Antibody Fv variants against ribosome-binding factor A

The target was a protein annotated as ribosome-binding factor A, from a Deltaproteobacteria bacterium. Its site was mostly helical, with exposed hydrophobic side chains among glutamates and a cluster of basic residues.

Target sequence: MPDERQEARRIIAEVARAVDRRLAVEVRELPGGERLQLVLTHGIHHTQTEVPVASVLSAAESPMARNELRLRVKRATDTMLFKPMPDHRLADVKPVPPPGGQSSFRSPRGRGGR

Starting Fv: VH: QVQLQESGPGLVKPSETLSLTCTVSGFPVSDDFWHWVRQAPGKGLEWLGVIDIDGNPFYNTPFTSRLTISVDTSKNQFSLKLSSVTAADTAVYYCARHKSFWALHWGQGTLVTVSS VL: EIVLTQSPDFQSVTPKEKVTITCRASQSIKKFLHWYQQKPDQSPKLLIKHATTLESGIPSRFSGSGSGTDFTLTINSLEAEDAATYYCQQLYDNPLTFGQGTKLEIK

The predicted pose of the binder on its target:
Amino acid sequence: MPDERQEARRIIAEVARAVDRRLAVEVRELPGGERLQLVLTHGIHHTQTEVPVASVLSAAESPMARNELRLRVKRATDTMLFKPMPDHRLADVKPVPPPGGQSSFRSPRGRGGR
Amino acid sequence: QVQLQESGPGLVKPSETLSLTCTVSGFPVSDDFWHWVRQAPGKGLEWLGVIDIDGNPFYNTPFTSRLTISVDTSKNQFSLKLSSVTAADTAVYYCARHKSFWALHWGQGTLVTVSS
Amino acid sequence: EIVLTQSPDFQSVTPKEKVTITCRASQSIKKFLHWYQQKPDQSPKLLIKHATTLESGIPSRFSGSGSGTDFTLTINSLEAEDAATYYCQQLYDNPLTFGQGTKLEIK
């Protein structure tokens, strides 16, 4: 398991840099060892999100899993920076407060049901 | 608990557009991947497409010219439009949530019959 | 496109019997394969995720194995309620694909 955690940290750092070169990430292990908390920093802005260790490790092995991790990091980052969803001409999408469990920034928690 | 509910007309005439909506409860539609899958009577599962958390769709190849998947964050819904339908498009249509770990969690499904 | 081929298409089985269903991928999908159970007039229900991980609430008589191109779903002691159609599904890359299904019936 320790080698998996080091690999997961490497993958997350690589993905975060690909999303935004100015994005800093701190990885925290959560109780039970199956989930990671990502603390994202961009200038004065901070946010956090959670990902399963297995999802992160899968990002090195599957194109679909890598794109999912990238988009989840990008979504958290865009929300932290107050960037709107892209316009796709089929719906009038509005900024939605981040779901779920973090409240360290002006943006609300991003993952409902909690 | 996250819940998915399909809605739309059960009967659509040939050559018209099939339009379905999936209402998501308990989770923001902007924060996950959302799929449409269908199953013709007595047949297997056929994946139609997905819309990602950035609102970008990816369509299965046979449907790229006829299928539109979209998101409405104000109503917490995502939708399917399939144009120029024929009897071959008669199926149960499922919406599904793509959670972490890449498994689908399915709605109840709604039957759409294409008939004159 | 990654094609998933299941075997058998149909099997008539006796309760308490061990049942094995296979899924073969047209290319390596590592462990990015899931198994679903579908009973008549119901939506598919997740059984096994990531080839081997049993979904919460699923009986321990179900198990999954394999990686790469060859995968197996096993029911160690079949119950009458296990009569259903079983599908494998890959999430390795787009487009997402399903196997053609394996129907189990009780003798």

All structures and outcomes came from computational prediction, and none was confirmed by experiment. Numbering is sequential along each chain, and binder residues are marked VH or VL.

In the starting model, VH D31 and D32 formed salt bridges with target R75 and R72, respectively. VH F33 and I53 lay against target L71, and VH H98 and W102 hydrogen-bonded to target E68. The VL loops covered target S58 and E61 to M64. Each variant was compared with the parent sequence, meaning the best design up to that point.

For the binder carrying VH F101G/VL D93F, the predicted association with the target was strongly disfavored relative to the parent sequence. VH F101 had rested on target A54, and VL D93 on target P63. The variant could not be placed reliably, so there were no new contacts to show whether the lost ring or the added one mattered more.

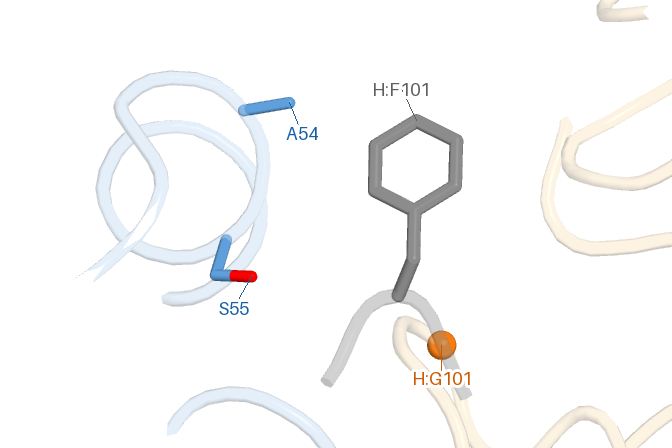
VH F101G laid onto the parent's pose near target A54 and S55, with the old side chain gray, the new one orange and target residues blue. Dashes in these pictures mark polar contacts in a single prediction; the description keeps to bonds found in a majority of the models.

According to the prediction, the VH K99D variant bound the target far better than the parent sequence. Neither side chain touched the target consistently, but the pose moved. Hydrogen bonds formed from VH S100 to target S55 and from the VH I53 backbone to target R75, while VH S30 lost its bond to target R75 and VH D54 its salt bridge to target K74. The benefit was probably indirect, through loop shape or a charge better suited to the basic cluster. The edit was carried forward.

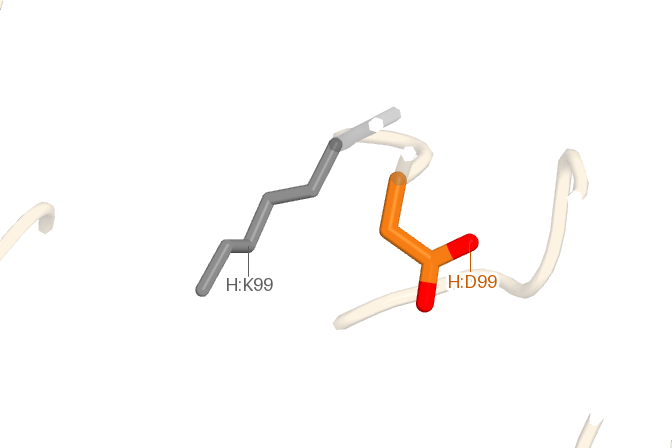
VH K99D, with the old binder laid onto the new pose and no target residue near enough to draw.

The VH H98Y/W102F variant's affinity was estimated to be close to that of the parent sequence. Both positions gave up hydrogen bonds to target E68. VH Y98 lay against target M64 and E68, and VH F102 against target M64 and A65, while VH D54 regained its salt bridge to target K74. The gains may have offset the lost bonds, and the edits were not kept.

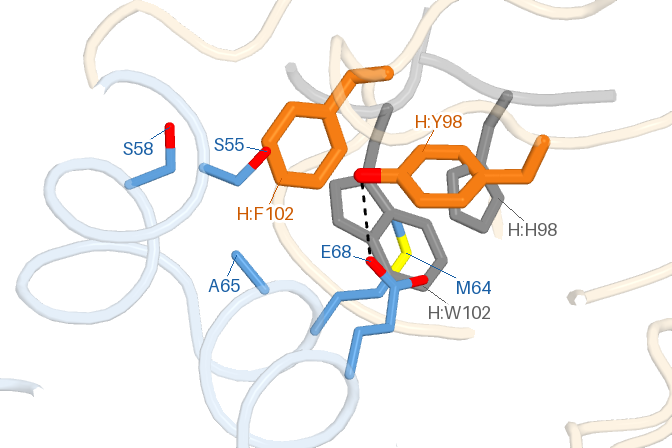
VH H98Y/W102F with target S55, S58, M64, A65 and E68.

With VH I53A/VL D93N, the modelled association was strongly disfavored relative to the parent sequence. VH I53 had spanned target L71, R72 and R75, whereas alanine only grazed R75. VH D31 lost its salt bridge to that arginine, and VH D54 took it up. VL position 93 made little contact before or after, so lost hydrophobic packing seemed the likelier cause, though neither edit was isolated.

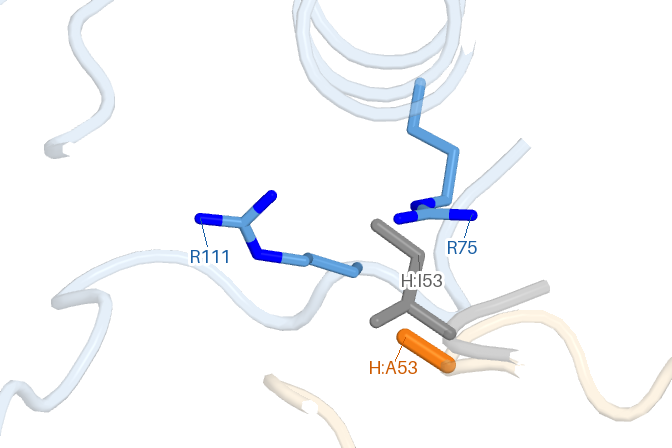
VH I53A near target R75 and R111, with the old binder laid onto the new pose.

The VL N94Y variant was predicted to bind about as well as the parent sequence and was not kept. The pose shifted, but tyrosine leaned on target M64 as asparagine had, so the larger ring apparently added little.

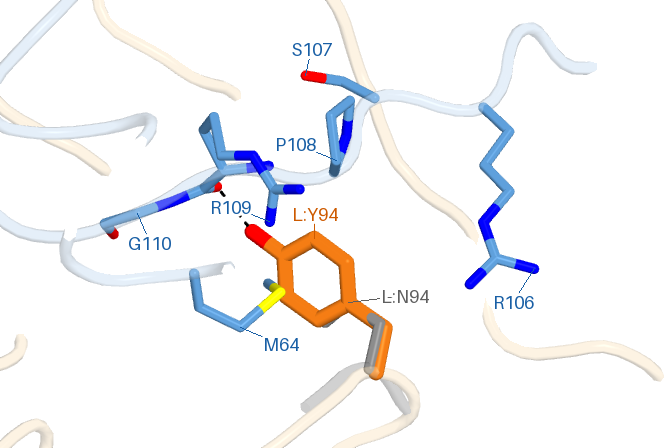
VL N94Y overlaid in the new pose, with target M64 and R106 to G110.

The VH D54E/S100I variant's affinity was estimated to be higher than that of the parent sequence. VH D54 had only brushed target L71 and R75. Glutamate, one methylene longer, settled against target L71 and K74 and formed a salt bridge with the lysine, despite lying near acidic target D78. VH I100 gave up the serine's hydrogen bonds to target S55 and S58 and made only glancing contact. The glutamate's reach was a plausible explanation, but the edits were tested together, and both were carried forward.

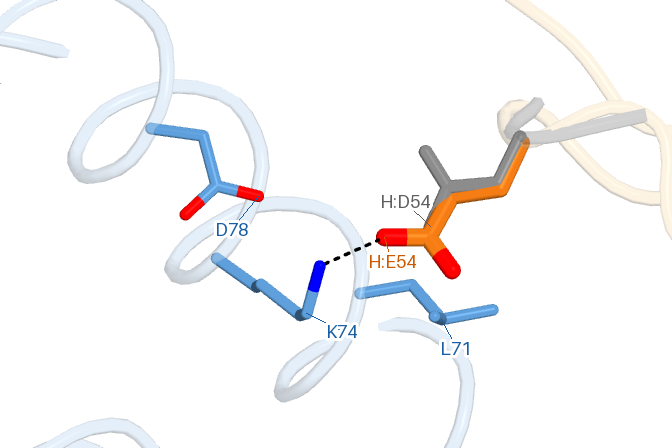
VH D54E overlaid in the new pose, with target L71, K74 and D78.

For the binder carrying VH D31R/D52T, the computed association was strongly disfavored relative to the parent sequence. VH R31 kept the backbone hydrogen bond to target R72 but put a positive charge beside target R75, where there had been a salt bridge. VH T52 still touched target L71, while VH E54 lost its packing on target L71 and K74. Repulsion between the arginines probably contributed.

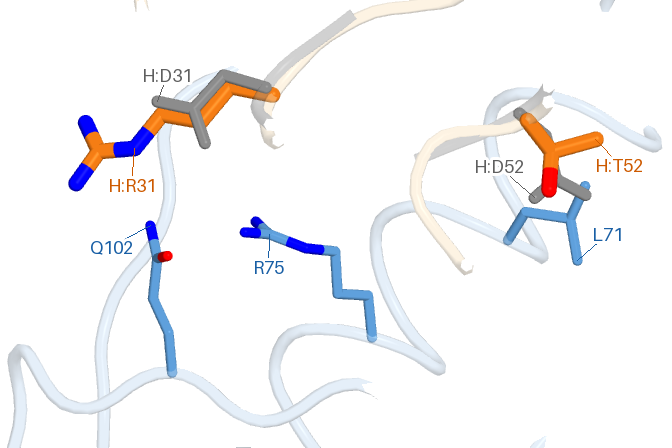
VH D31R/D52T overlaid in the new pose, with target L71, R75 and Q102.

According to the prediction, the VH D31M/I100F variant bound worse than the parent sequence. Methionine lay against target R75 without the salt bridge, and the backbone bond to target R72 was gone. VH F100 made fuller contact than isoleucine had, reaching target V51, P52, S55 and R72. The added packing may have been too little to repay the lost polar contacts.

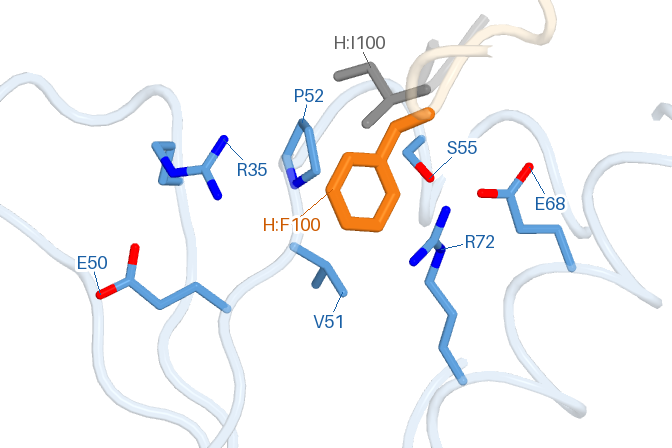
VH I100F overlaid in the new pose, with target R35, E50, V51, P52, S55, E68 and R72.

The VH D31L/E54R variant's affinity was estimated to be far lower than that of the parent sequence. The edits removed the acidic partners of target R75 and K74 and added a positive charge. No dependable pose emerged, so a charge mismatch could be inferred only from the old contacts.

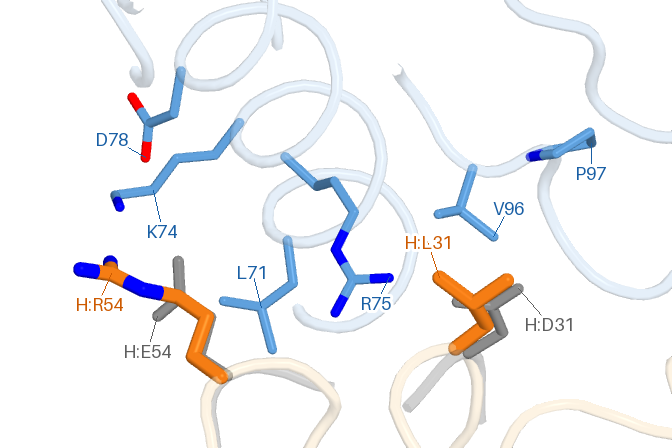
VH D31L/E54R laid onto the parent's pose, with target L71, K74, R75, D78, V96 and P97.

With VH D32N/I100G, the predicted association was disfavored relative to the parent sequence. Asparagine removed a negative charge near target E68, but also reduced the salt bridge with target R72 to a faint touch. Of the isoleucine's light contacts, glycine kept only target S55. The lost charge pair, a more flexible loop or both could have been responsible.

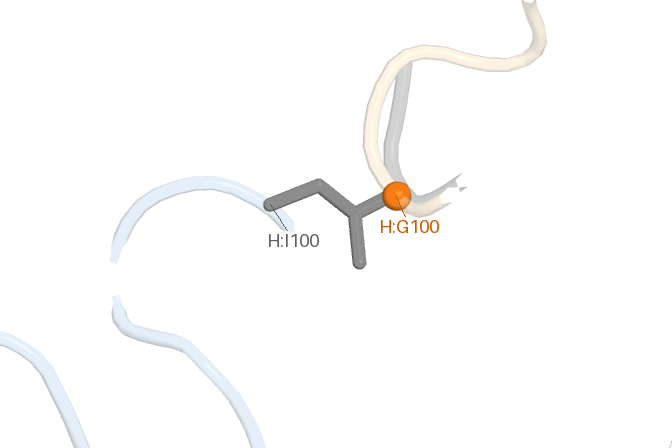
VH I100G overlaid in the new pose, with no target residue near enough to draw.

The VH F58T/VL L91G variant was predicted to bind better than the parent sequence. VH position 58 had no consistent contact either way, and VL G91 only skimmed target S62 and M64, where leucine had pressed on M64. In the shifted pose, VH H98 gained packing on target E68, VH I100 on target P52 and VL K30 on target E61, while VH W102 and VL Y92 lost some contacts. The edited residues' own contacts did not explain the result, though smaller side chains may have let the loops resettle. Both edits were carried forward.

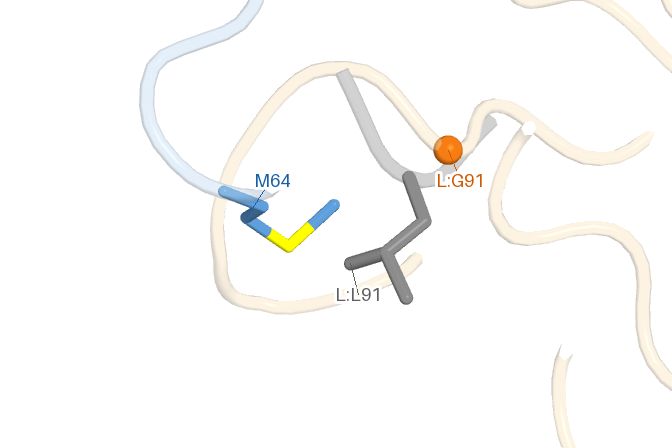
VL L91G overlaid in the new pose, with target M64.

The VH I53Y/VL N94M variant's affinity was estimated to be lower than that of the parent sequence. Tyrosine stayed on target L71 and R72 but lost R75, and VH D31 and D32 lost their polar contacts with target R72. VL M94 met target M64 as asparagine had. This suggested that the bulky ring fitted poorly among the arginines, although it was not tested alone.

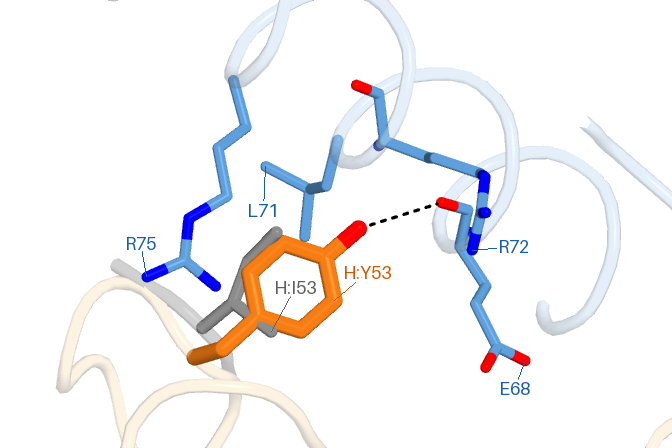
VH I53Y with target E68, L71, R72 and R75.

For the binder carrying VL Y92R, the modelled association was on par with the parent sequence, which was retained. Arginine preserved the hydrogen bonds to target S62 and the backbone of target E61, but formed no salt bridge with that glutamate. VL K30, D93 and N94 lost packing at no evident net cost.

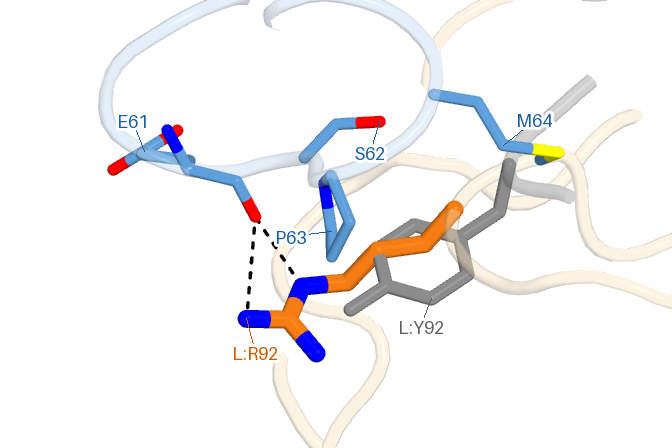
VL Y92R with target E61, S62, P63 and M64.

According to the prediction, the VL Y92F/N94Q variant bound much like the parent sequence, and it was not kept. Phenylalanine still covered target E61 to P63 but lacked the hydroxyl for bonding to the E61 backbone, while glutamine stayed on target M64. That hydrogen bond appeared dispensable.

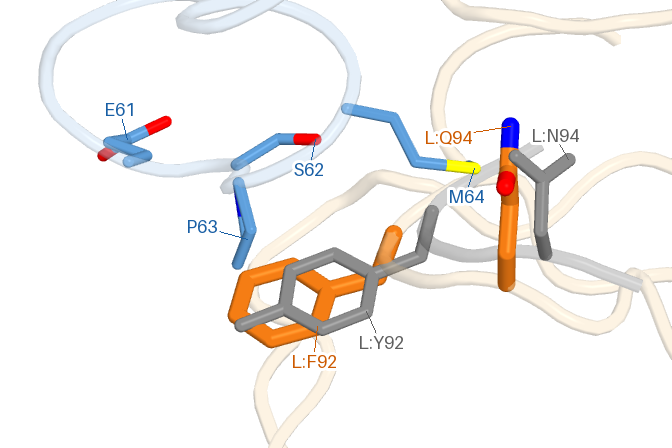
VL Y92F/N94Q with target E61, S62, P63 and M64.

The VL Y92K variant's affinity was estimated to be close to that of the parent sequence, which again stood. Lysine lost contact with target E61 and P63 but still touched target S62 and bonded to it through its own backbone. Every residue tried here kept that bond, which may explain the position's tolerance.

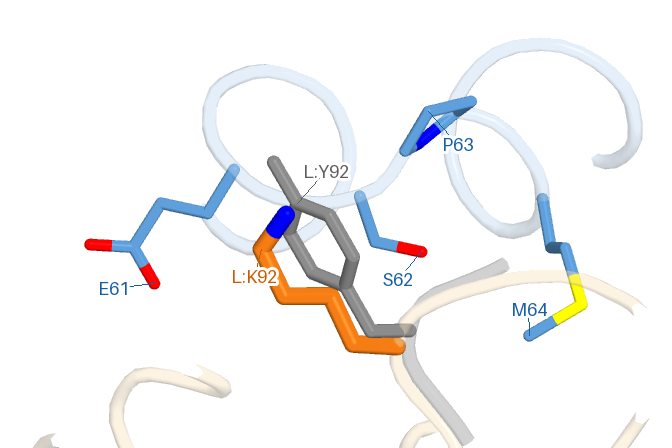
VL Y92K with target E61, S62, P63 and M64.

The best design overall carried VH D54E/F58T/K99D/S100I and VL L91G. It was predicted to bind far better than the starting Fv, with a confidently modelled interface.

Final Fv: VH: QVQLQESGPGLVKPSETLSLTCTVSGFPVSDDFWHWVRQAPGKGLEWLGVIDIEGNPTYNTPFTSRLTISVDTSKNQFSLKLSSVTAADTAVYYCARHDIFWALHWGQGTLVTVSS VL: EIVLTQSPDFQSVTPKEKVTITCRASQSIKKFLHWYQQKPDQSPKLLIKHATTLESGIPSRFSGSGSGTDFTLTINSLEAEDAATYYCQQGYDNPLTFGQGTKLEIK

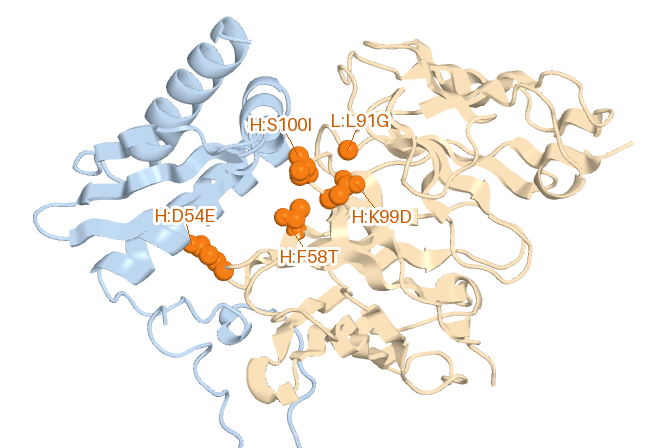
The whole final complex, with the target pale blue, the binder pale orange and side chains that differ from the start as orange spheres.

The predictions favored acidic side chains facing the basic cluster: VH D31 at target R75, VH D32 at target R72 and VH E54 at target K74. Among these, they favored the branched, hydrophobic VH I53 across target L71, R72 and R75. Aspartate in place of lysine at VH position 99 was the only gain traced to a single edit, although it made no steady contact.

VH F33, H98 and W102 met target E68 in the model, with tyrosine and phenylalanine tolerated together at the latter two. Over target E61 to M64, VL position 92 accepted aromatic or basic side chains, and VL position 94 an amide or tyrosine. Smaller residues at VH 58 and VL 91 were favored as a pair.

The predictions disfavored variants that removed the acids facing the basic cluster, put arginine in their place, changed VH I53 to alanine or tyrosine, put glycine at VH 100 or 101, or replaced VL D93. Each of these came with a second edit, so its individual cost remained uncertain.